Designing a small binder for a DUF2507 domain-containing protein

How can a binder cover a greasy patch while suiting the charged groups around it? On this DUF2507 domain-containing protein from Alkalibacterium, the site is largely helical and rich in leucine, interspersed with lysine, glutamate and aspartate. We start from an 81-residue minibinder. All structures and binding outcomes here are calculated, and none is measured.

Target: MQSDNQSTDPLKSISLLRDYLLPNLLKEDEKEILYWAGKELARSNTFDSLEELTEQMTTIFLGELIQVKSTKNTMVYDWSGPLVSHRLTTKTAPSFSLEAGFLAEGYQQITGTYTEATYELDFKKSRVTILLQSDHHVSLNEN

Starting binder: DREVDEAVDAFYELLEEGDEEFVEEIVDYVEELDSDSLLKAIKRFPEVFSSLSKENPYIGEEYKVVLPVAFSYLLEKRRRR

This is the structural model for those sequences.
Amino acid sequence: MQSDNQSTDPLKSISLLRDYLLPNLLKEDEKEILYWAGKELARSNTFDSLEELTEQMTTIFLGELIQVKSTKNTMVYDWSGPLVSHRLTTKTAPSFSLEAGFLAEGYQQITGTYTEATYELDFKKSRVTILLQSDHHVSLNEN
Amino acid sequence: DREVDEAVDAFYELLEEGDEEFVEEIVDYVEELDSDSLLKAIKRFPEVFSSLSKENPYIGEEYKVVLPVAFSYLLEKRRRR
């Protein structure tokens, strides 16, 4: 991650975009629109493995993605880092729908299983928990 | 086209030295753009962000997708007014 001397200015610029500009443009539809935009961003990329998806996620959104729990139909990740912490301290309810949509679409590409994501903010631990929910009864591949 | 160039320049300034108050000015300006101007701005954002990324290594490539999507949403919302 960035050094302490370098992180404040770039974090402010990114937060101005994510936490002030976009919410004021998109208003009540921010979460839905950003979720879709995250999926579109993931569709412009290719992912051959969960390791590659994790690497792309950390590079694009400037954070750290750690797998916490995996079951047949769910995957839980913790998302953290200096940018995440900055955004959680400067805004009461920052949106992570963009990250959630990106991760859901990327996970869906790799597994071939319909996947959606939700997230919860953890202000006390300065991180975001992202829950991926898959449905194995929905086929994305035909033949 | 001058209005599109001014919006693009304001966005540049926001990323370099802006604050929360400046965001409000940009939002007001963008909301005053007509549909044709907004569409032109959407088409120019990839070039703007390529330039910004060179000058500001912290600006992520995701905004090449996110801002056109946001502006397309605003355009669609205006057609329903």
């Amino acid at each position: 991650m960035q050094s302490d001397n370098q992180s404040t200015d770039p974090l402010k610029s990114i937060s101005l975009l994510r936490d002030y500009l976009l919410p004021n443009l998109l208003k009540e539809d921010e979460k839905e629109i950003l979720y879709w935009a995250g999926k579109e961003l993931a569709r412009s990329n290719t992912f051959d493995s969960l390791e590659e998806l994790t690497e792309q996620m950390t590079t694009i959104f400037l954070g750290e993605l750690i797998q916490v729990k995996s079951t047949k139909n769910t995957m839980v990740y913790d998302w953290s880092g200096p940018l995440v912490s900055h955004r959680l301290t400067t805004k009461t309810a920052p949106s992570f729908s963009l990250e959630a949509g990106f991760l859901a679409e990327g996970y869906q590409q790799i597994t071939g299983t319909y996947t959606e994501a939700t997230y919860e903010l953890d202000f006390k631990k300065s991180r975001v928990t992202i829950l991926l929910q898959s449905d194995h009864h929905v086929s994305l591949n035909e033949n | 086209d001058r209005e599109v160039d001014e919006a693009v320049d304001a966005f540049y300034e926001l990323l370099e030295e802006g604050d929360e108050e400046f965001v409000e000015e940009i939002v007001d300006y963008v909301e005053e753009l007509d549909s044709d101007s907004l569409l032109k701005a959407i088409k120019r954002f990839p070039e703007v962000f390529s330039s910004l990324s060179k000058e500001n290594p912290y600006i992520g490539e995701e905004y090449k997708v996110v801002l056109p999507v946001a502006f397309s949403y605003l355009l669609e919302k205006r057609r329903r007014r």

Every change is made in the binder, and each design is built on and compared with the best design so far.

1. Would you expect L67S to loosen the binder's hold on the target? Yes, the predicted hold is far weaker. Leu67, in the binder's fourth helix, only grazes target Leu21 and Leu22, and with serine there is no reliable binding pose. A small polar group probably leaves these leucines poorly covered.

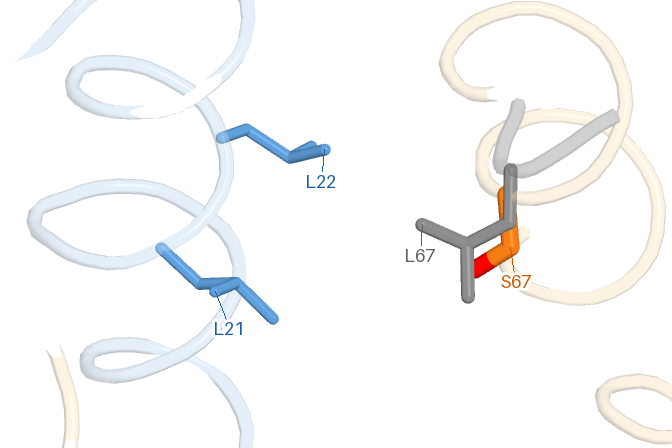
L67S beside target Leu21 and Leu22, with the old side chain gray, the new one orange and target residues blue. Only one of the repeated predictions is pictured each time, with dashes for its possible hydrogen bonds; some don't hold up in repeat predictions, and the text doesn't count them.

2. Does V23A/Y73G sacrifice binding strength? No, predicted strength is about preserved. In the binder's second helix, Ala23 keeps valine's contact with target Tyr20 but loses Leu21. In the fourth, Tyr73 lay against target Leu26, Asp29 and Ile33 and hydrogen-bonded to Asp29, whereas glycine just brushes Ile33 and Trp36. The binder shifts and trades other contacts, which may compensate. Neither change is kept.

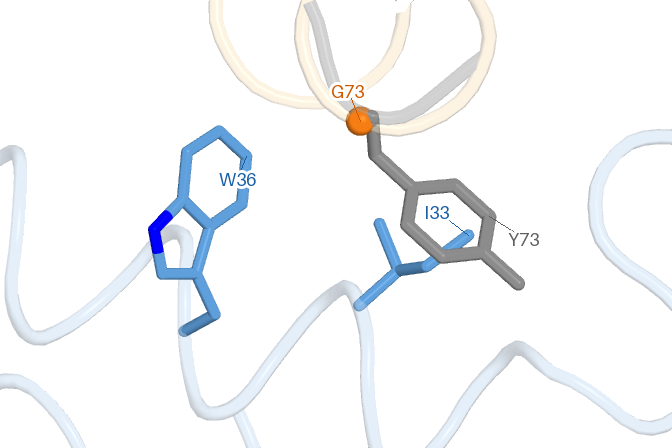
Y73G near target Ile33 and Trp36, with the old binder laid onto the new pose.

3. In short, what is the expected effect of D19W/V23E? It should diminish binding greatly. No dependable pose emerges. Binder loop residue Asp19 had lightly touched target Lys12 and Leu16, while Val23 rested on target Tyr20 and Leu21. Burying a charge at 23 could be costly, but the bulky tryptophan may also be responsible.

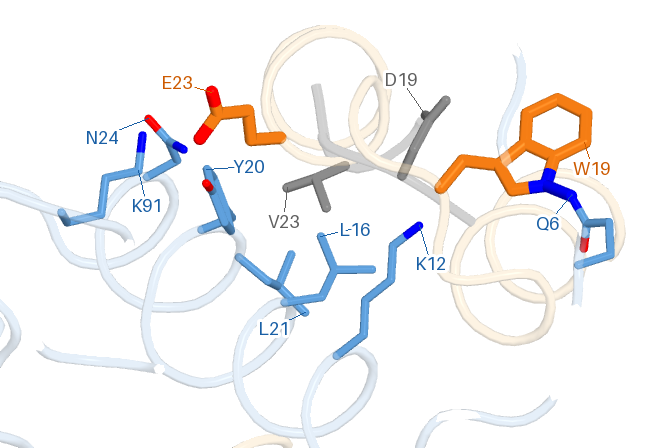
D19W/V23E with nearby target residues, including Lys12, Leu16, Tyr20 and Leu21.

4. Say we engineer L14W/V30K into the binder: gain, loss or no real change? A large predicted loss, with the pose left uncertain. Leu14, in the binder's first helix, skimmed target Leu16 and Leu17, and Val30, in its second, met target Leu25. Tryptophan may crowd the first spot, or lysine's charge may suit the second badly.

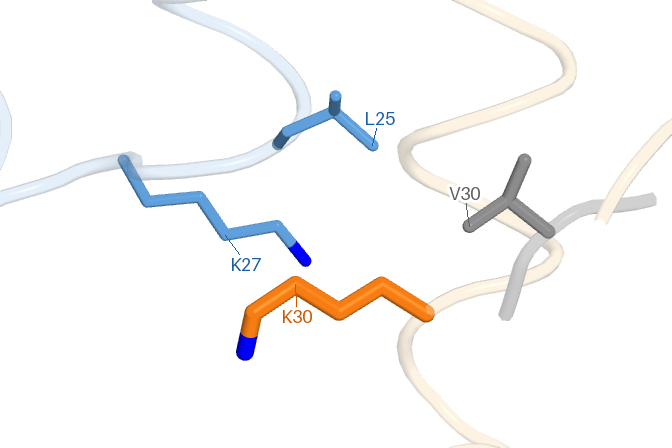
V30K near target Leu25 and Lys27, with the variant laid onto the earlier design's pose.

5. Would V23I/V66Y loosen the hold? Yes, the modelled hold loosens, and the binder cannot be placed with confidence. Both changes enlarge binder valines already in contact: Val23 with target Tyr20 and Leu21, and Val66, in the fourth helix, with target Leu22 and Leu98. One or both may lack room to grow.

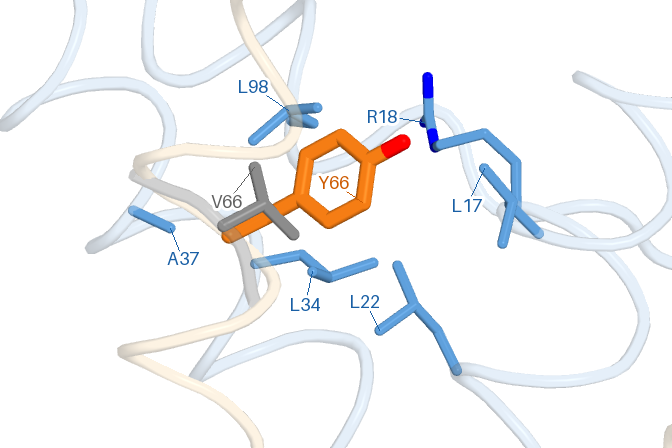
V66Y among target residues including Leu22 and Leu98.

6. Does V69I/A70E sacrifice strength? Yes, much of the predicted strength goes, along with any trustworthy pose. On the binder's fourth helix, Val69 sat against target Trp36 and Ala37, and Ala70 against target Leu26. A carboxylate facing leucine is a plausible cause, though isoleucine's extra bulk is not tested separately.

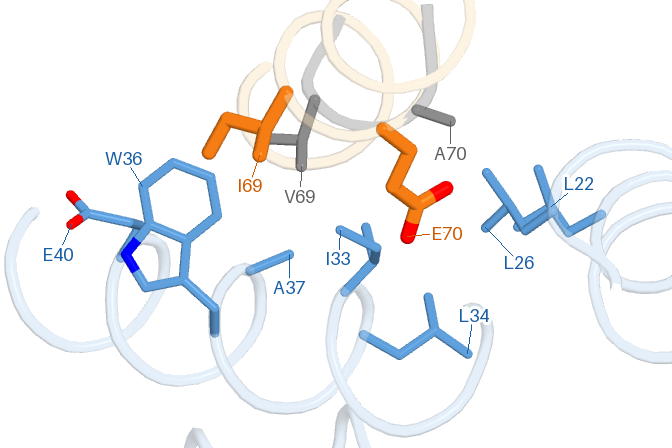
V69I/A70E with target residues including Leu26, Trp36 and Ala37.

7. What effect should K77R have on binding? Essentially none is expected. Lys77, late in the binder's fourth helix, forms a salt bridge with target Glu28, while arginine merely grazes target Lys27. This bridge seems to add little, perhaps because water competes for both charges. Lysine stays.

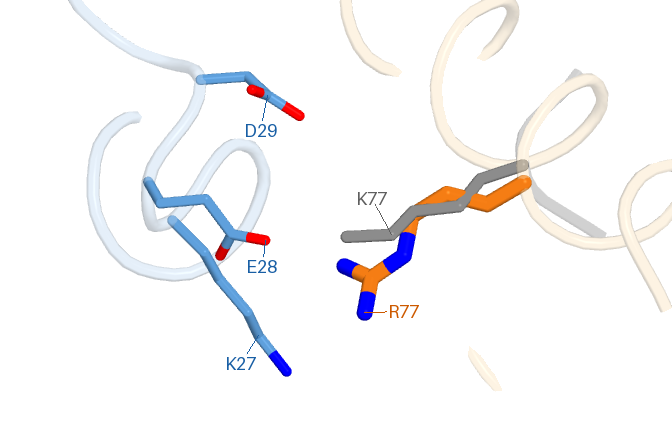
K77R near target Lys27, Glu28 and Asp29.

8. Suppose we introduce D19Y/V23F: gain, loss or neither? A heavy computed loss, with no convincing pose. Rings replace binder Asp19, near target Lys12 and Leu16, and Val23, against target Tyr20 and Leu21. Every enlargement at 23 has fared poorly, suggesting tight space, but each came with a second change.

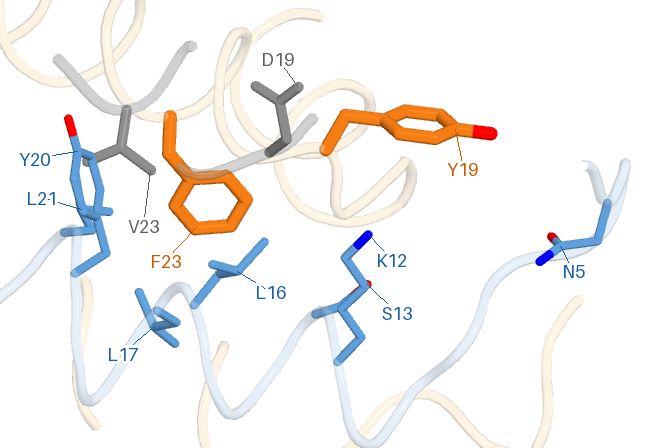
D19Y/V23F with target residues including Lys12, Leu16, Tyr20 and Leu21.

9. Would you expect D19G to loosen the hold? Yes, it is predicted to loosen. Glycine still brushes target Leu16 but loses aspartate's faint contact with Lys12. Such slight contacts explain little; the acid may attract that lysine or steady the binder's loop. Losing it could also have hurt designs 3 and 8.

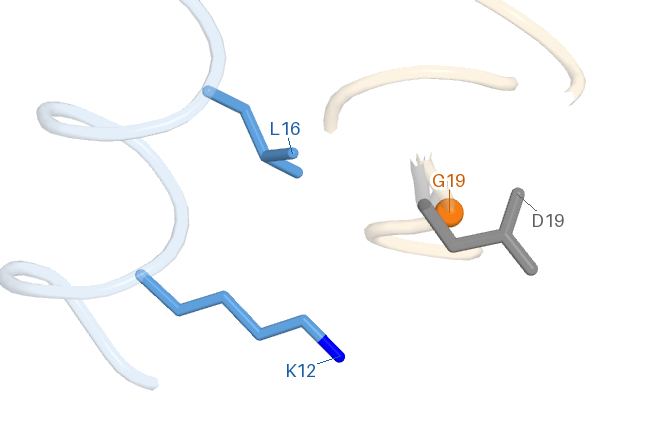
D19G beside target Lys12 and Leu16.

10. Does E31D sacrifice strength? No, computed strength is roughly preserved. Shortening this acid in the binder's second helix breaks its salt bridge to target Lys27, and binder Val27 leaves target Asn24. In possible compensation, binder Leu14 settles against target Leu16 and Leu21, and binder Glu16 gains a backbone hydrogen bond to target Thr8. Glu31 is retained.

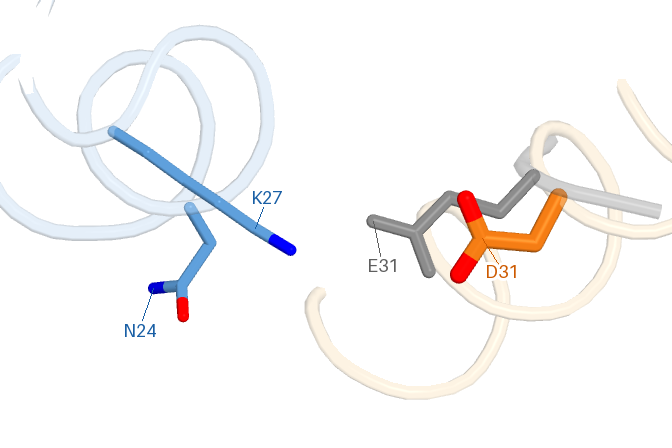
E31D near target Asn24 and Lys27.

11. Briefly, how should L15E/Y58W affect binding? It is expected to diminish it sharply, and no reliable pose is found. Leu15, in the binder's first helix, touched target Leu17 and made a backbone hydrogen bond to Ser13, while binder loop residue Tyr58 leaned on target Pro10. Either charge beside the leucine or a wider ring beside the proline could be the obstacle.

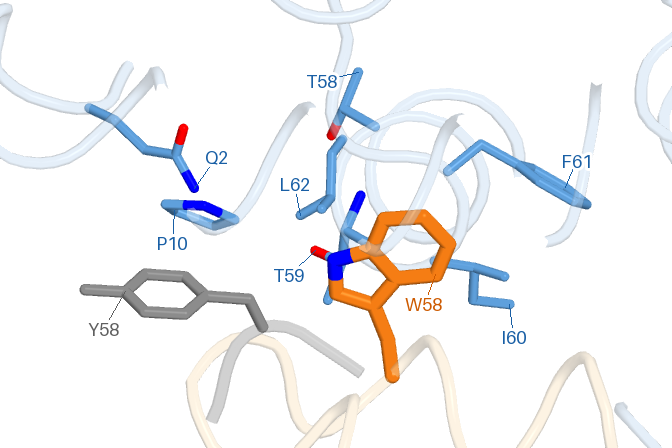
Y58W near target Pro10 and Ile60, with the variant laid onto the earlier design's pose.

12. Say we engineer in L67F: gain, loss or no real change? A large predicted gain. Where leucine hardly reached target Leu21 and Leu22, phenylalanine presses against both, and binder Ile59 picks up target Ile14. Taken with serine's result, this suggests an underfilled hydrophobic space that the ring occupies. This becomes the best design so far.

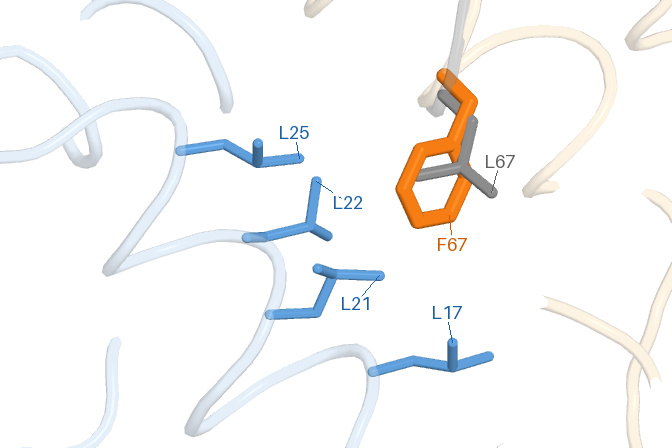
L67F among target Leu17, Leu21, Leu22 and Leu25.

13. Would V27Y loosen the hold? Yes, severely, by prediction. Tyrosine keeps valine's contacts from the binder's second helix to target Asn24 and Leu25, but binder Glu31 loses target Lys27 and binder Ile59 loses target Ile14. Design 10 tolerated losing that salt bridge, so the contacts hardly account for this drop; the ring may wedge the surfaces apart.

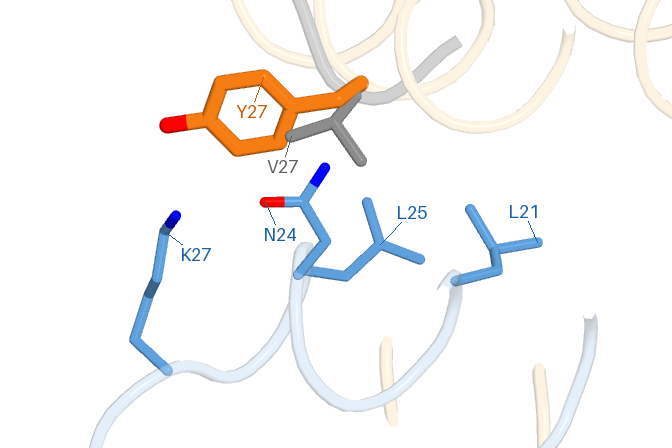
V27Y beside target Leu21, Asn24, Leu25 and Lys27.

14. Does E20W sacrifice strength? Yes, modelled strength falls. Glu20, in the binder's second helix, both lies against target Tyr20 and hydrogen-bonds to it. Tryptophan keeps only the packing, and binder Leu15 stops packing against target Ser13. A hydrogen-bond acceptor appears to serve this tyrosine better than another ring.

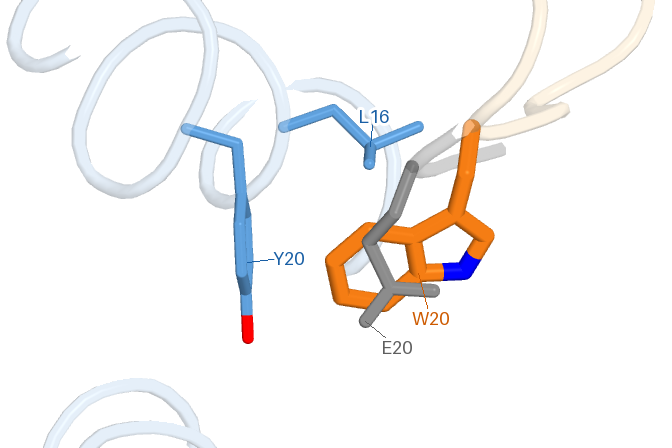
E20W near target Leu16 and Tyr20.

15. What is the expected effect of N56L/Y73H? It should enhance binding. Binder loop position 56 has no lasting target contact before or after. His73 gives up target Leu26 but keeps Ile33 and the hydrogen bond to Asp29, a natural partner for histidine. Binder Tyr58 gains a hydrogen bond to target Ser13, while binder Ile59 leaves target Ile14. Neither change can be credited alone, and both join L67F in the best design so far.

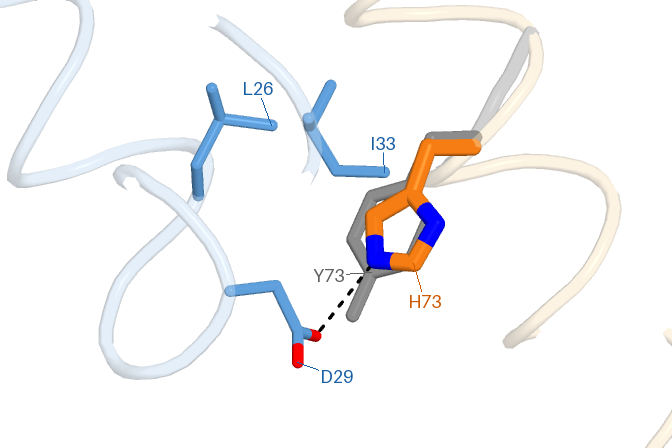
Y73H beside target Leu26, Asp29 and Ile33.

16. Suppose we add A7V/E62K: gain, loss or neither? A large predicted loss. Position 7, in the binder's first helix, stays clear of the target. In the fourth, Lys62 keeps glutamate's contacts with target Leu41 and Ile60, adding Phe61 and a hydrogen bond to Ile60's backbone. Binder Phe67 gains target Leu17, but binder Phe11 loses it, and binder Tyr58 loses target Ser13. Those losses may outweigh the additions, and either change could cause them.

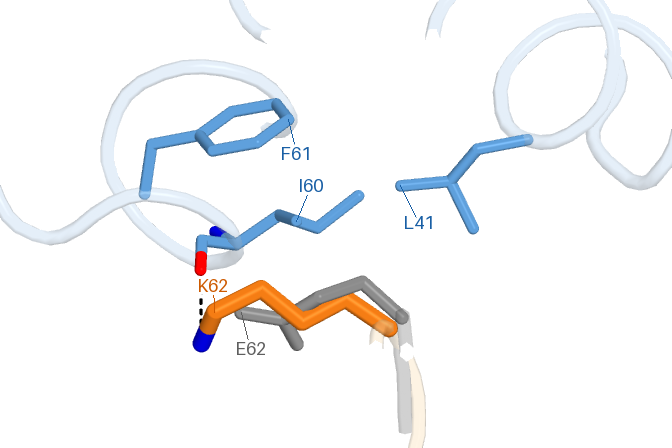
E62K near target Leu41, Ile60 and Phe61.

The best design overall is design 15, carrying N56L/L67F/Y73H. It is predicted to bind far better than the starting binder, with a confidently modelled interface.

Final binder: DREVDEAVDAFYELLEEGDEEFVEEIVDYVEELDSDSLLKAIKRFPEVFSSLSKELPYIGEEYKVVFPVAFSHLLEKRRRR

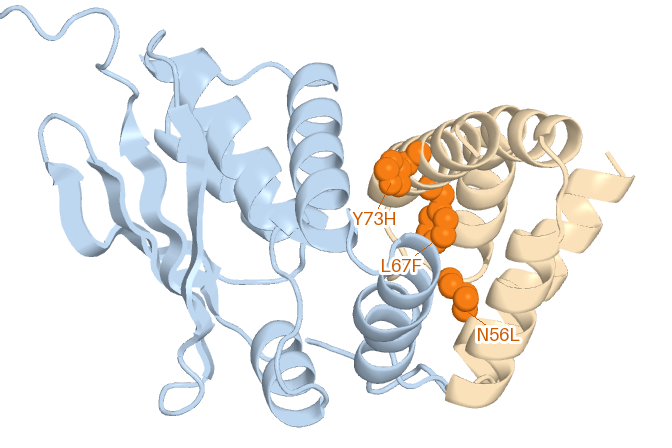
The final complex, with the target pale blue, the binder pale orange and side chains that differ from the start as orange spheres.

What does this target want? The predictions favor hydrophobic coverage of its leucines, above all phenylalanine at binder position 67 against target Leu21 and Leu22. Around it, they favor keeping compact nonpolar side chains at binder positions 23, 27, 30, 66, 69 and 70, with Phe11 and Leu15 over target Leu17, although only position 27 among these was tested alone.

The preferred polar partners are binder Asp19 near target Lys12 and binder Glu20 at target Tyr20. The best model also pairs binder Tyr58 with target Ser13 and binder His73 with target Asp29, though position 73 tolerated glycine in one paired change. The salt bridges from binder positions 31 and 77 look less important. The predictions argue against serine at 67, tyrosine at 27, tryptophan at 20 and glycine at 19 and, more tentatively, against adding charge or bulk where the binder already meets the target's leucines closely.